Side-chain swaps in a minibinder against a DUF3768 protein

The binder covered a largely nonpolar surface on a DUF3768 domain-containing protein from Caulobacteraceae: one face of a helix rich in alanine and valine, with the loops and strands beside it. All structures and binding outcomes described here were computed, and none was measured.

Target sequence: MSPSITTRYRISDLNDAFRKVGPVSGQWMLTRGVADQGAVFVALATRAVQSYDRFRPEDDPYGEHDFGSFHLAGQKLFWKIDYYDSSLSYGSENPADPNVTRRVITIMLASEY

Starting binder, 66 residues: MIKYTKEQLEEFKEAEEIIKKGIDAYENGDENAYVETDNGKKYPADKETYELAKGAYELLKELRKQ

This is the structural model for those sequences.
């Protein structure tokens, strides 16, 4: 995604767009605990994250839409987006600038957080 | 941490068929329709589970095309 010429992006809009695209970008990660549940569980969890819309102040105090929690098959899961530079080695200097930011989303069991 | 690898995409092929069976059972009005996970757990197919399964089915189809 590239910004328009003078457009300033809200972090939540960038995070929502990234999350809703899904893992076709290759920037989605699973913890071992999630992957070990099997491919059906992973597919359901991935879709639940794509469709997530329950942002609340206790989990999202800055409104960035970078973290959420949900239940699947009686297990509590978290997802989060982290902001890296283009090398994926260091944190982004400006998460609101998609030209210098690579987003990575991770799905995990609550027990792994 | 595990990326979506080519090997995991092949495992997702089998998951796609399992999920499709649950979708079809729900659409056919089966009162005991469910989606079964790889480890044998069953998700009873209420409307929310059905909608999630439909989305997951399309997601798996897209992943296979890569």

The binder's first helix lay over the target's A39, V40 and V42, while its second ran from the target's L44 and R47 toward P23 and V24. Its strands also reached V40, L72 and A73 of the target. Each candidate carried one or more swaps in the binder and was compared with the parent, the best design up to then.

The first candidate, N39T, ranked level with the starting design. Asparagine and threonine alike only grazed the target's Q37 from this loop, so the starting design remained the parent.

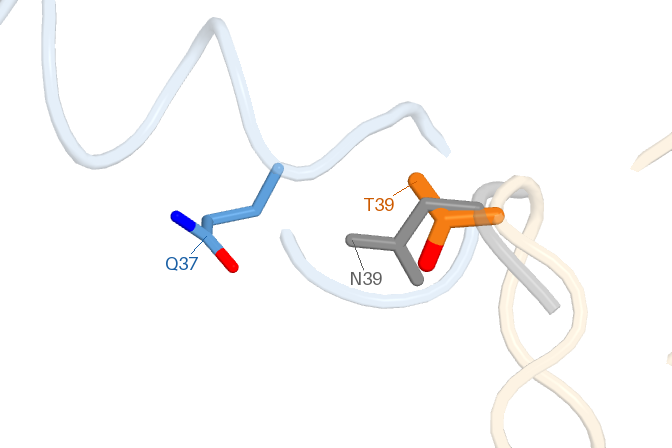
N39T near the target's Q37, with the old side chain gray, the new one orange and target residues blue. In every panel, a dashed line is a polar contact in that particular model; only those that persist from model to model count as bonds in the text.

T37M was predicted to improve binding greatly. From its strand, threonine had reached only the target's V40, whereas methionine also lay against F41, L44 and A73. The long, flexible, nonpolar side chain probably filled space that threonine left open. The binder's D38 also gained a hydrogen bond to the target's V40 backbone, while the binder's Y43 lost contact with the target's L44. This candidate became the parent.

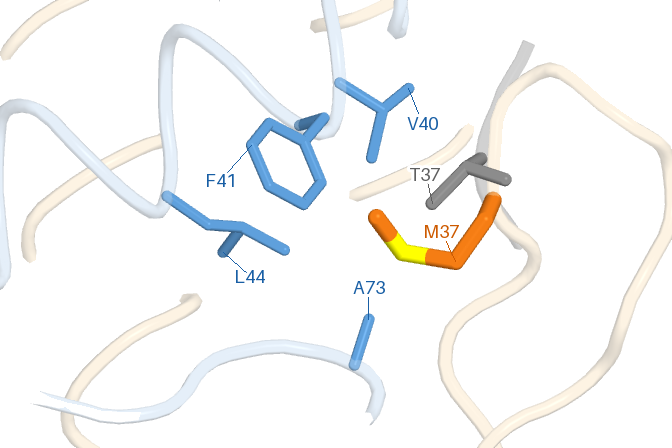
T37M with the target's V40, F41, L44 and A73.

A56I ranked far lower. Alanine in the second helix had nestled against the target's A43 and L44, and isoleucine could not be given a reliable placement. A branched side chain was probably too bulky where the helices met, and the swap was dropped.

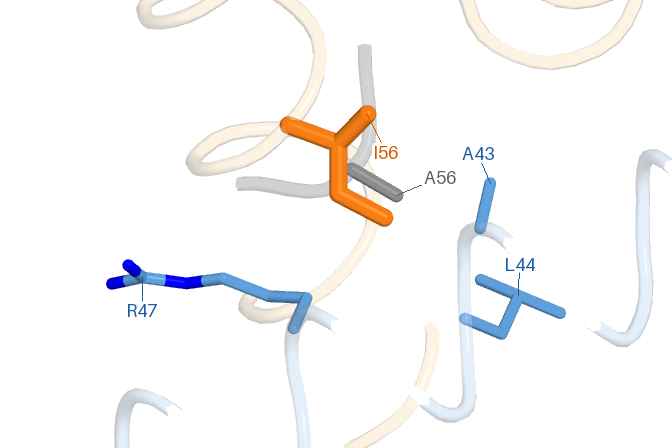
A56I laid onto the parent's pose, with the target's A43, L44 and R47.

G55D was predicted to weaken binding sharply and was discarded. Glycine in the second helix had just brushed the target's R47. Aspartate might seem a natural partner for arginine, but the complex could not be modelled with confidence, perhaps because there was little room for a side chain.

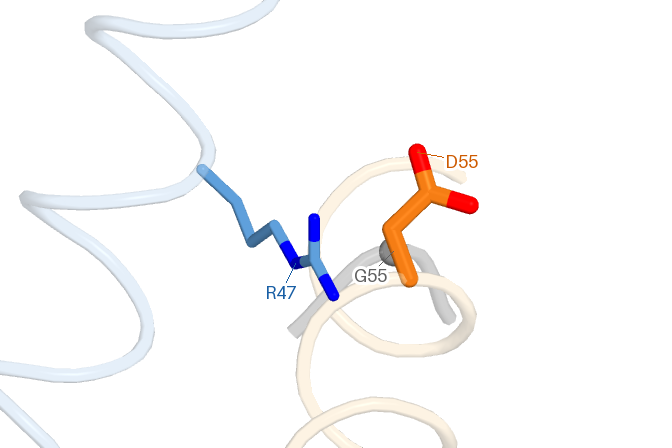
G55D beside the target's R47.

A15G+M37Y+A53P came out far behind in the prediction, leaving the parent in place. The binder's A15 had rested on the target's A39 and V40, its M37 had covered the patch around F41, and its A53 had skirted L44. No dependable arrangement emerged for the candidate. Glycine and proline both tend to destabilize helices, and tyrosine is bulkier than methionine, so any of these could have contributed.

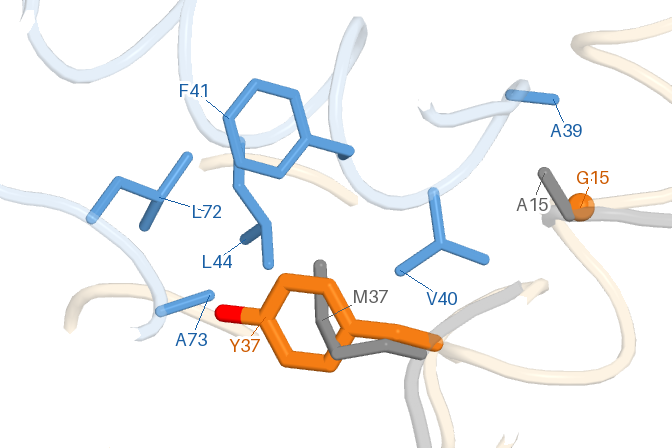
M37Y and A15G with the target's A39, V40, F41, L44, L72 and A73.

E36R left predicted binding essentially unchanged and was not kept. Both side chains made only marginal contact with the target's V40, which may be why reversing the charge mattered so little.

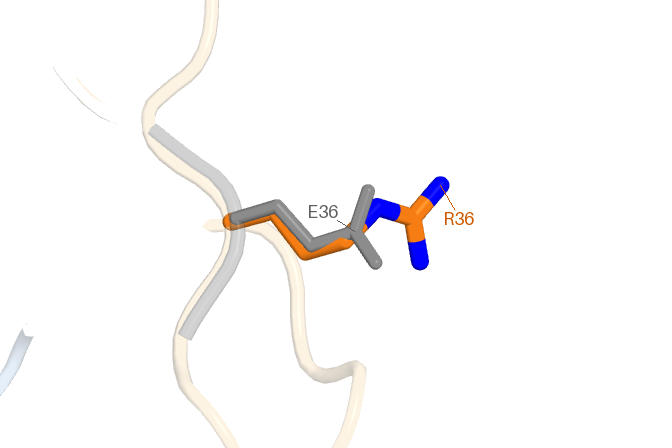
E36R, with no target residue near enough to be drawn.

L59F also tied with the parent, which stayed. Leucine in the second helix had touched the target's P23 and T46, and phenylalanine retained only P23. The larger ring appeared to be tolerated without offering an advantage.

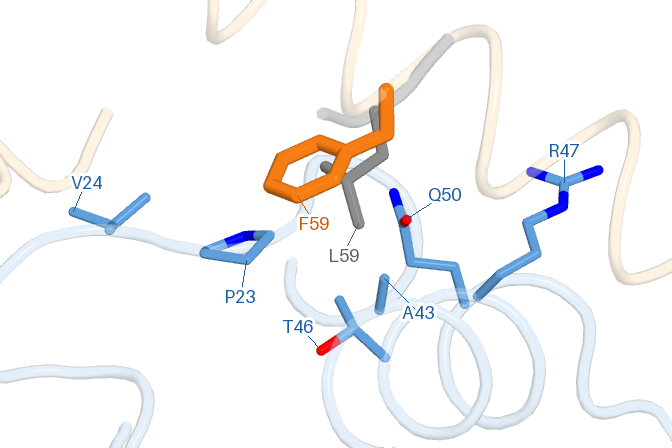
L59F with the target's P23, V24, A43, T46, R47 and Q50.

E36K+M37L+D38E ranked about the same and was set aside. Lysine stayed peripheral, and leucine only skimmed the patch that methionine had covered. Glutamate touched the target's G38 but lacked aspartate's hydrogen bonds to the backbone of the target's A39, V40 and F41. Meanwhile, the binder's Y43 gave up a hydrogen bond to the target's A73 and settled against L44 and L72, possibly offsetting the losses.

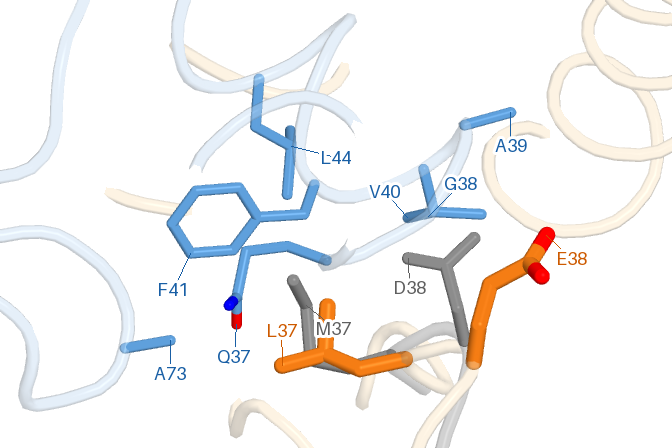
D38E and M37L with the target's Q37 through F41, L44 and A73.

F12E+E36D+L59S was predicted to bind much more weakly and was not carried forward. Glutamate still met the target's A39, putting a charge where an aromatic ring had been, and aspartate remained at the margin. Serine lost leucine's contacts with the target's P23 and T46, only grazing R47 and Q50. Loss of nonpolar contact was a plausible cause, though no single swap could be blamed.

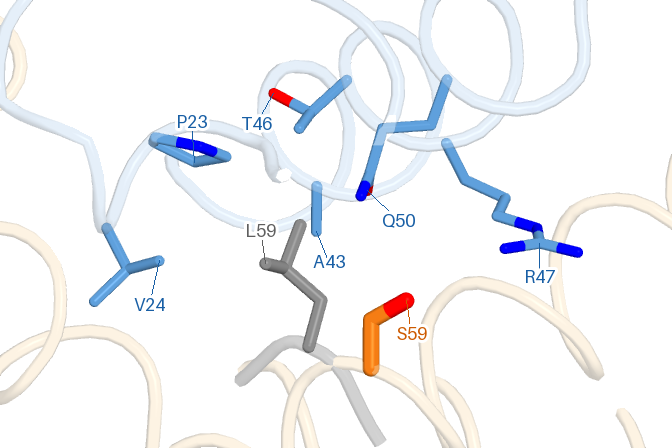
L59S with the target's P23, V24, A43, T46, R47 and Q50.

L63I ranked higher and became the parent. Leucine, near the end of the second helix, had leaned on the target's P23 and V24. Isoleucine merely brushed V24, while the binder's E62 moved against that residue. The helix end may have seated differently, but the contacts did not clearly explain the gain.

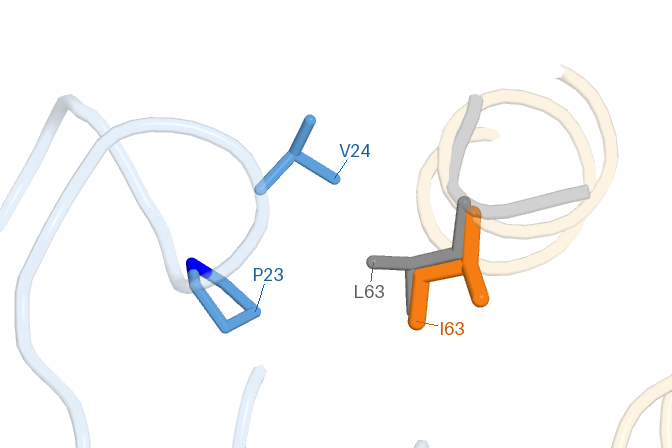
L63I beside the target's P23 and V24.

G55Q was predicted to impair binding severely and was rejected. Unlike glycine, glutamine pressed against the target's R47, and its backbone formed a hydrogen bond with that residue. However, the binder's L59 lost the target's P23, and the binder's E62 lost V24. Together with G55D, this suggested that a side chain here disturbed the seating of the helix.

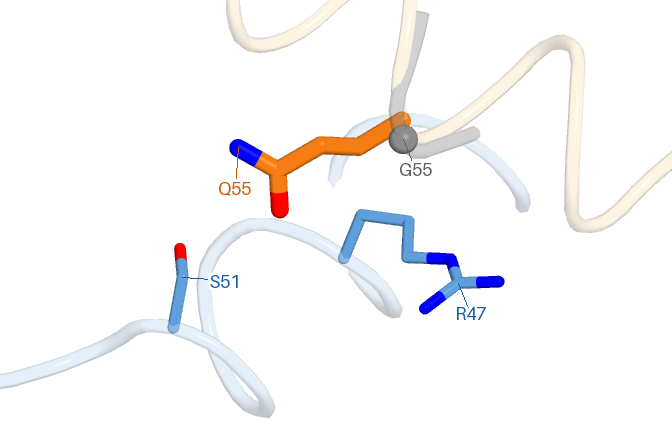
G55Q with the target's R47 and S51.

Y43F+L52Y+Q66E ranked far below the parent and was dropped, with no trustworthy model of the complex. The binder's Y43 had hydrogen-bonded to the target's A73 backbone, its L52 had fitted among L44, R47 and A48, and its Q66 had lightly touched V24. Removing the hydroxyl or crowding the leucine site could have mattered, but the effects could not be separated.

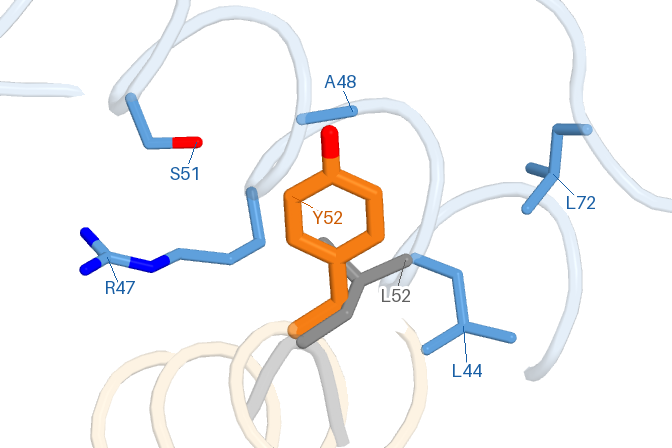
L52Y with the target's L44, R47, A48, S51 and L72.

A45N came out far behind in the prediction, so the parent stood. Neither residue made lasting contact with the target from this loop, although the binder's E62 lost the target's V24. The contacts left the size of the drop unexplained.

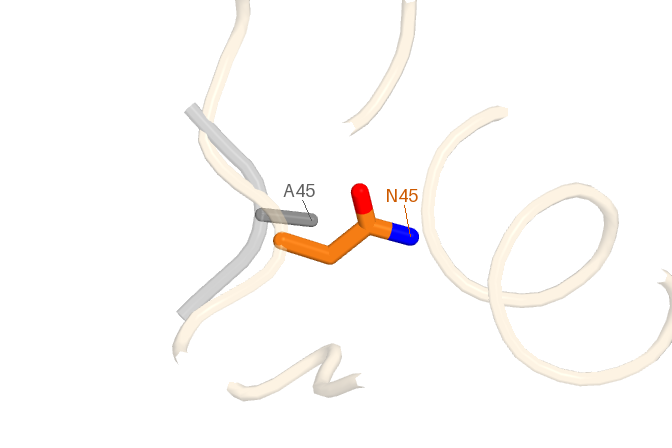
A45N, with no target residue within drawing range.

E36W was predicted to weaken binding and was not adopted. Tryptophan, like glutamate, scarcely reached the target's V40, while the binder's D38 lost contact with the target's Q37 and its hydrogen bond to the F41 backbone. Since arginine had been tolerated here, the bulky ring may have unsettled the neighboring strand residues.

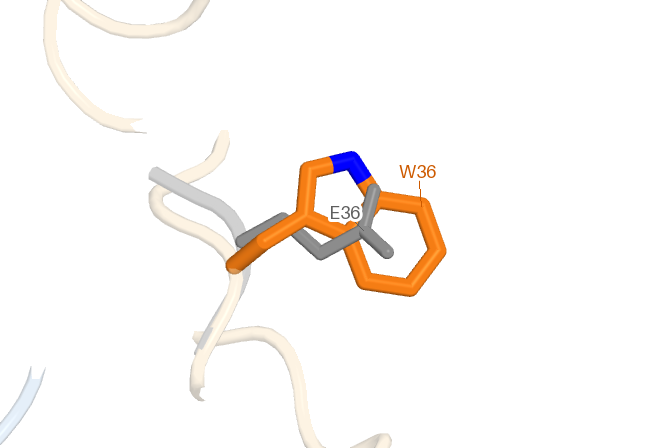
E36W, with no target residue close enough to appear.

D38E+N39G+A53L was predicted to bind more tightly and became the parent. Glutamate gave up aspartate's backbone hydrogen bonds and only skimmed the target's D36, Q37 and G38. Position 39 made no stable contact before or after, and leucine, like alanine, just grazed the target's L44. As in the earlier candidate containing D38E, the binder's Y43 traded its hydrogen bond to the target's A73 for contact with L44 and L72, and this time the binder's M37 lost L44. That repacking may have helped, but no individual swap could be credited.

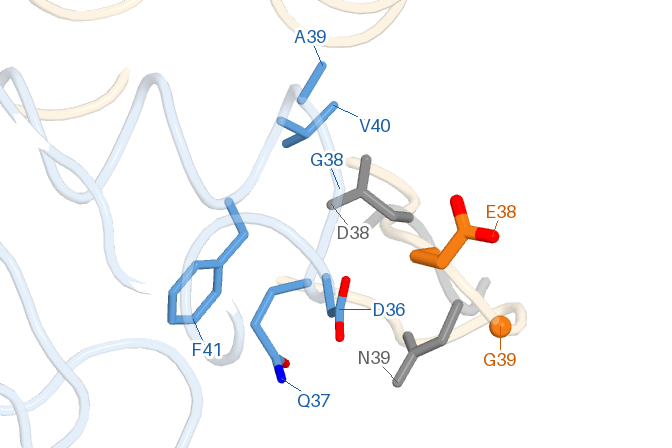
D38E and N39G with the target's D36 through F41.

I63K ranked far lower and was discarded. Where isoleucine had brushed the target's V24, lysine formed a hydrogen bond to the target's P23 backbone, and the binder's Y43 lost the target's L44 and L72. The new bond apparently did not compensate for lost packing or for a charge beside a nonpolar loop.

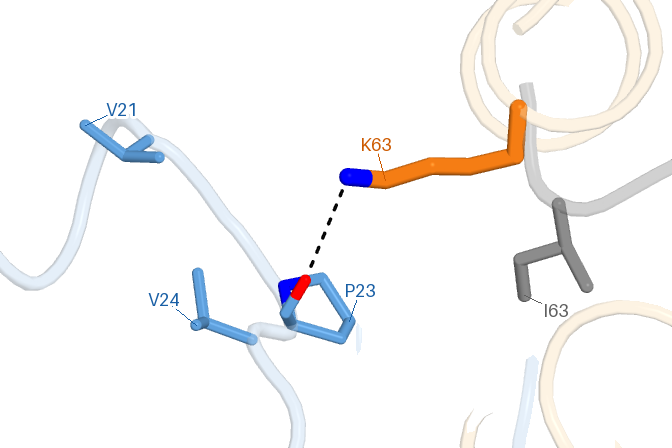
I63K with the target's V21, P23 and V24.

The best design overall carried T37M+D38E+N39G+A53L+L63I. It ranked far higher than the starting binder, and its interface was predicted with confidence.

Final binder: MIKYTKEQLEEFKEAEEIIKKGIDAYENGDENAYVEMEGGKKYPADKETYELLKGAYELLKEIRKQ

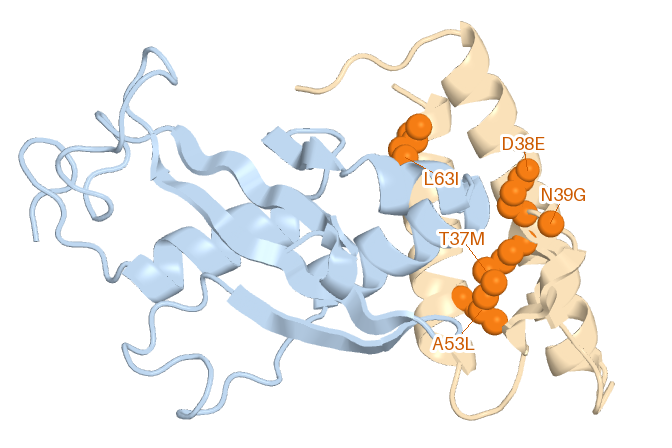
The final complex, with the target pale blue, the binder pale orange and side chains that differ from the start as orange spheres.

For this target, the predictions favored close nonpolar packing along the helix. The clearest gain came from a flexible methionine at binder position 37, which finally lay against the target's V40, F41 and A73. The binder's F12, A15, I18 and I19 covered the target's A39, V40 and V42, and its Y43 met L44, L72 and A73. Along the second helix, the binder's L52, L59 and L60 supplied further nonpolar contact, while E62 rested against the target's V24. Most of these supporting residues were never swapped alone, so their roles were inferred from the models.

The predictions also favored glycine at binder position 55, alanine at 45 and 56, leucine or phenylalanine at 59, and isoleucine at 63. They disfavored added bulk where the helices met, tryptophan at binder position 36 and lysine at 63. A new hydrogen bond was a poor guide to predicted affinity when nonpolar contacts were lost elsewhere.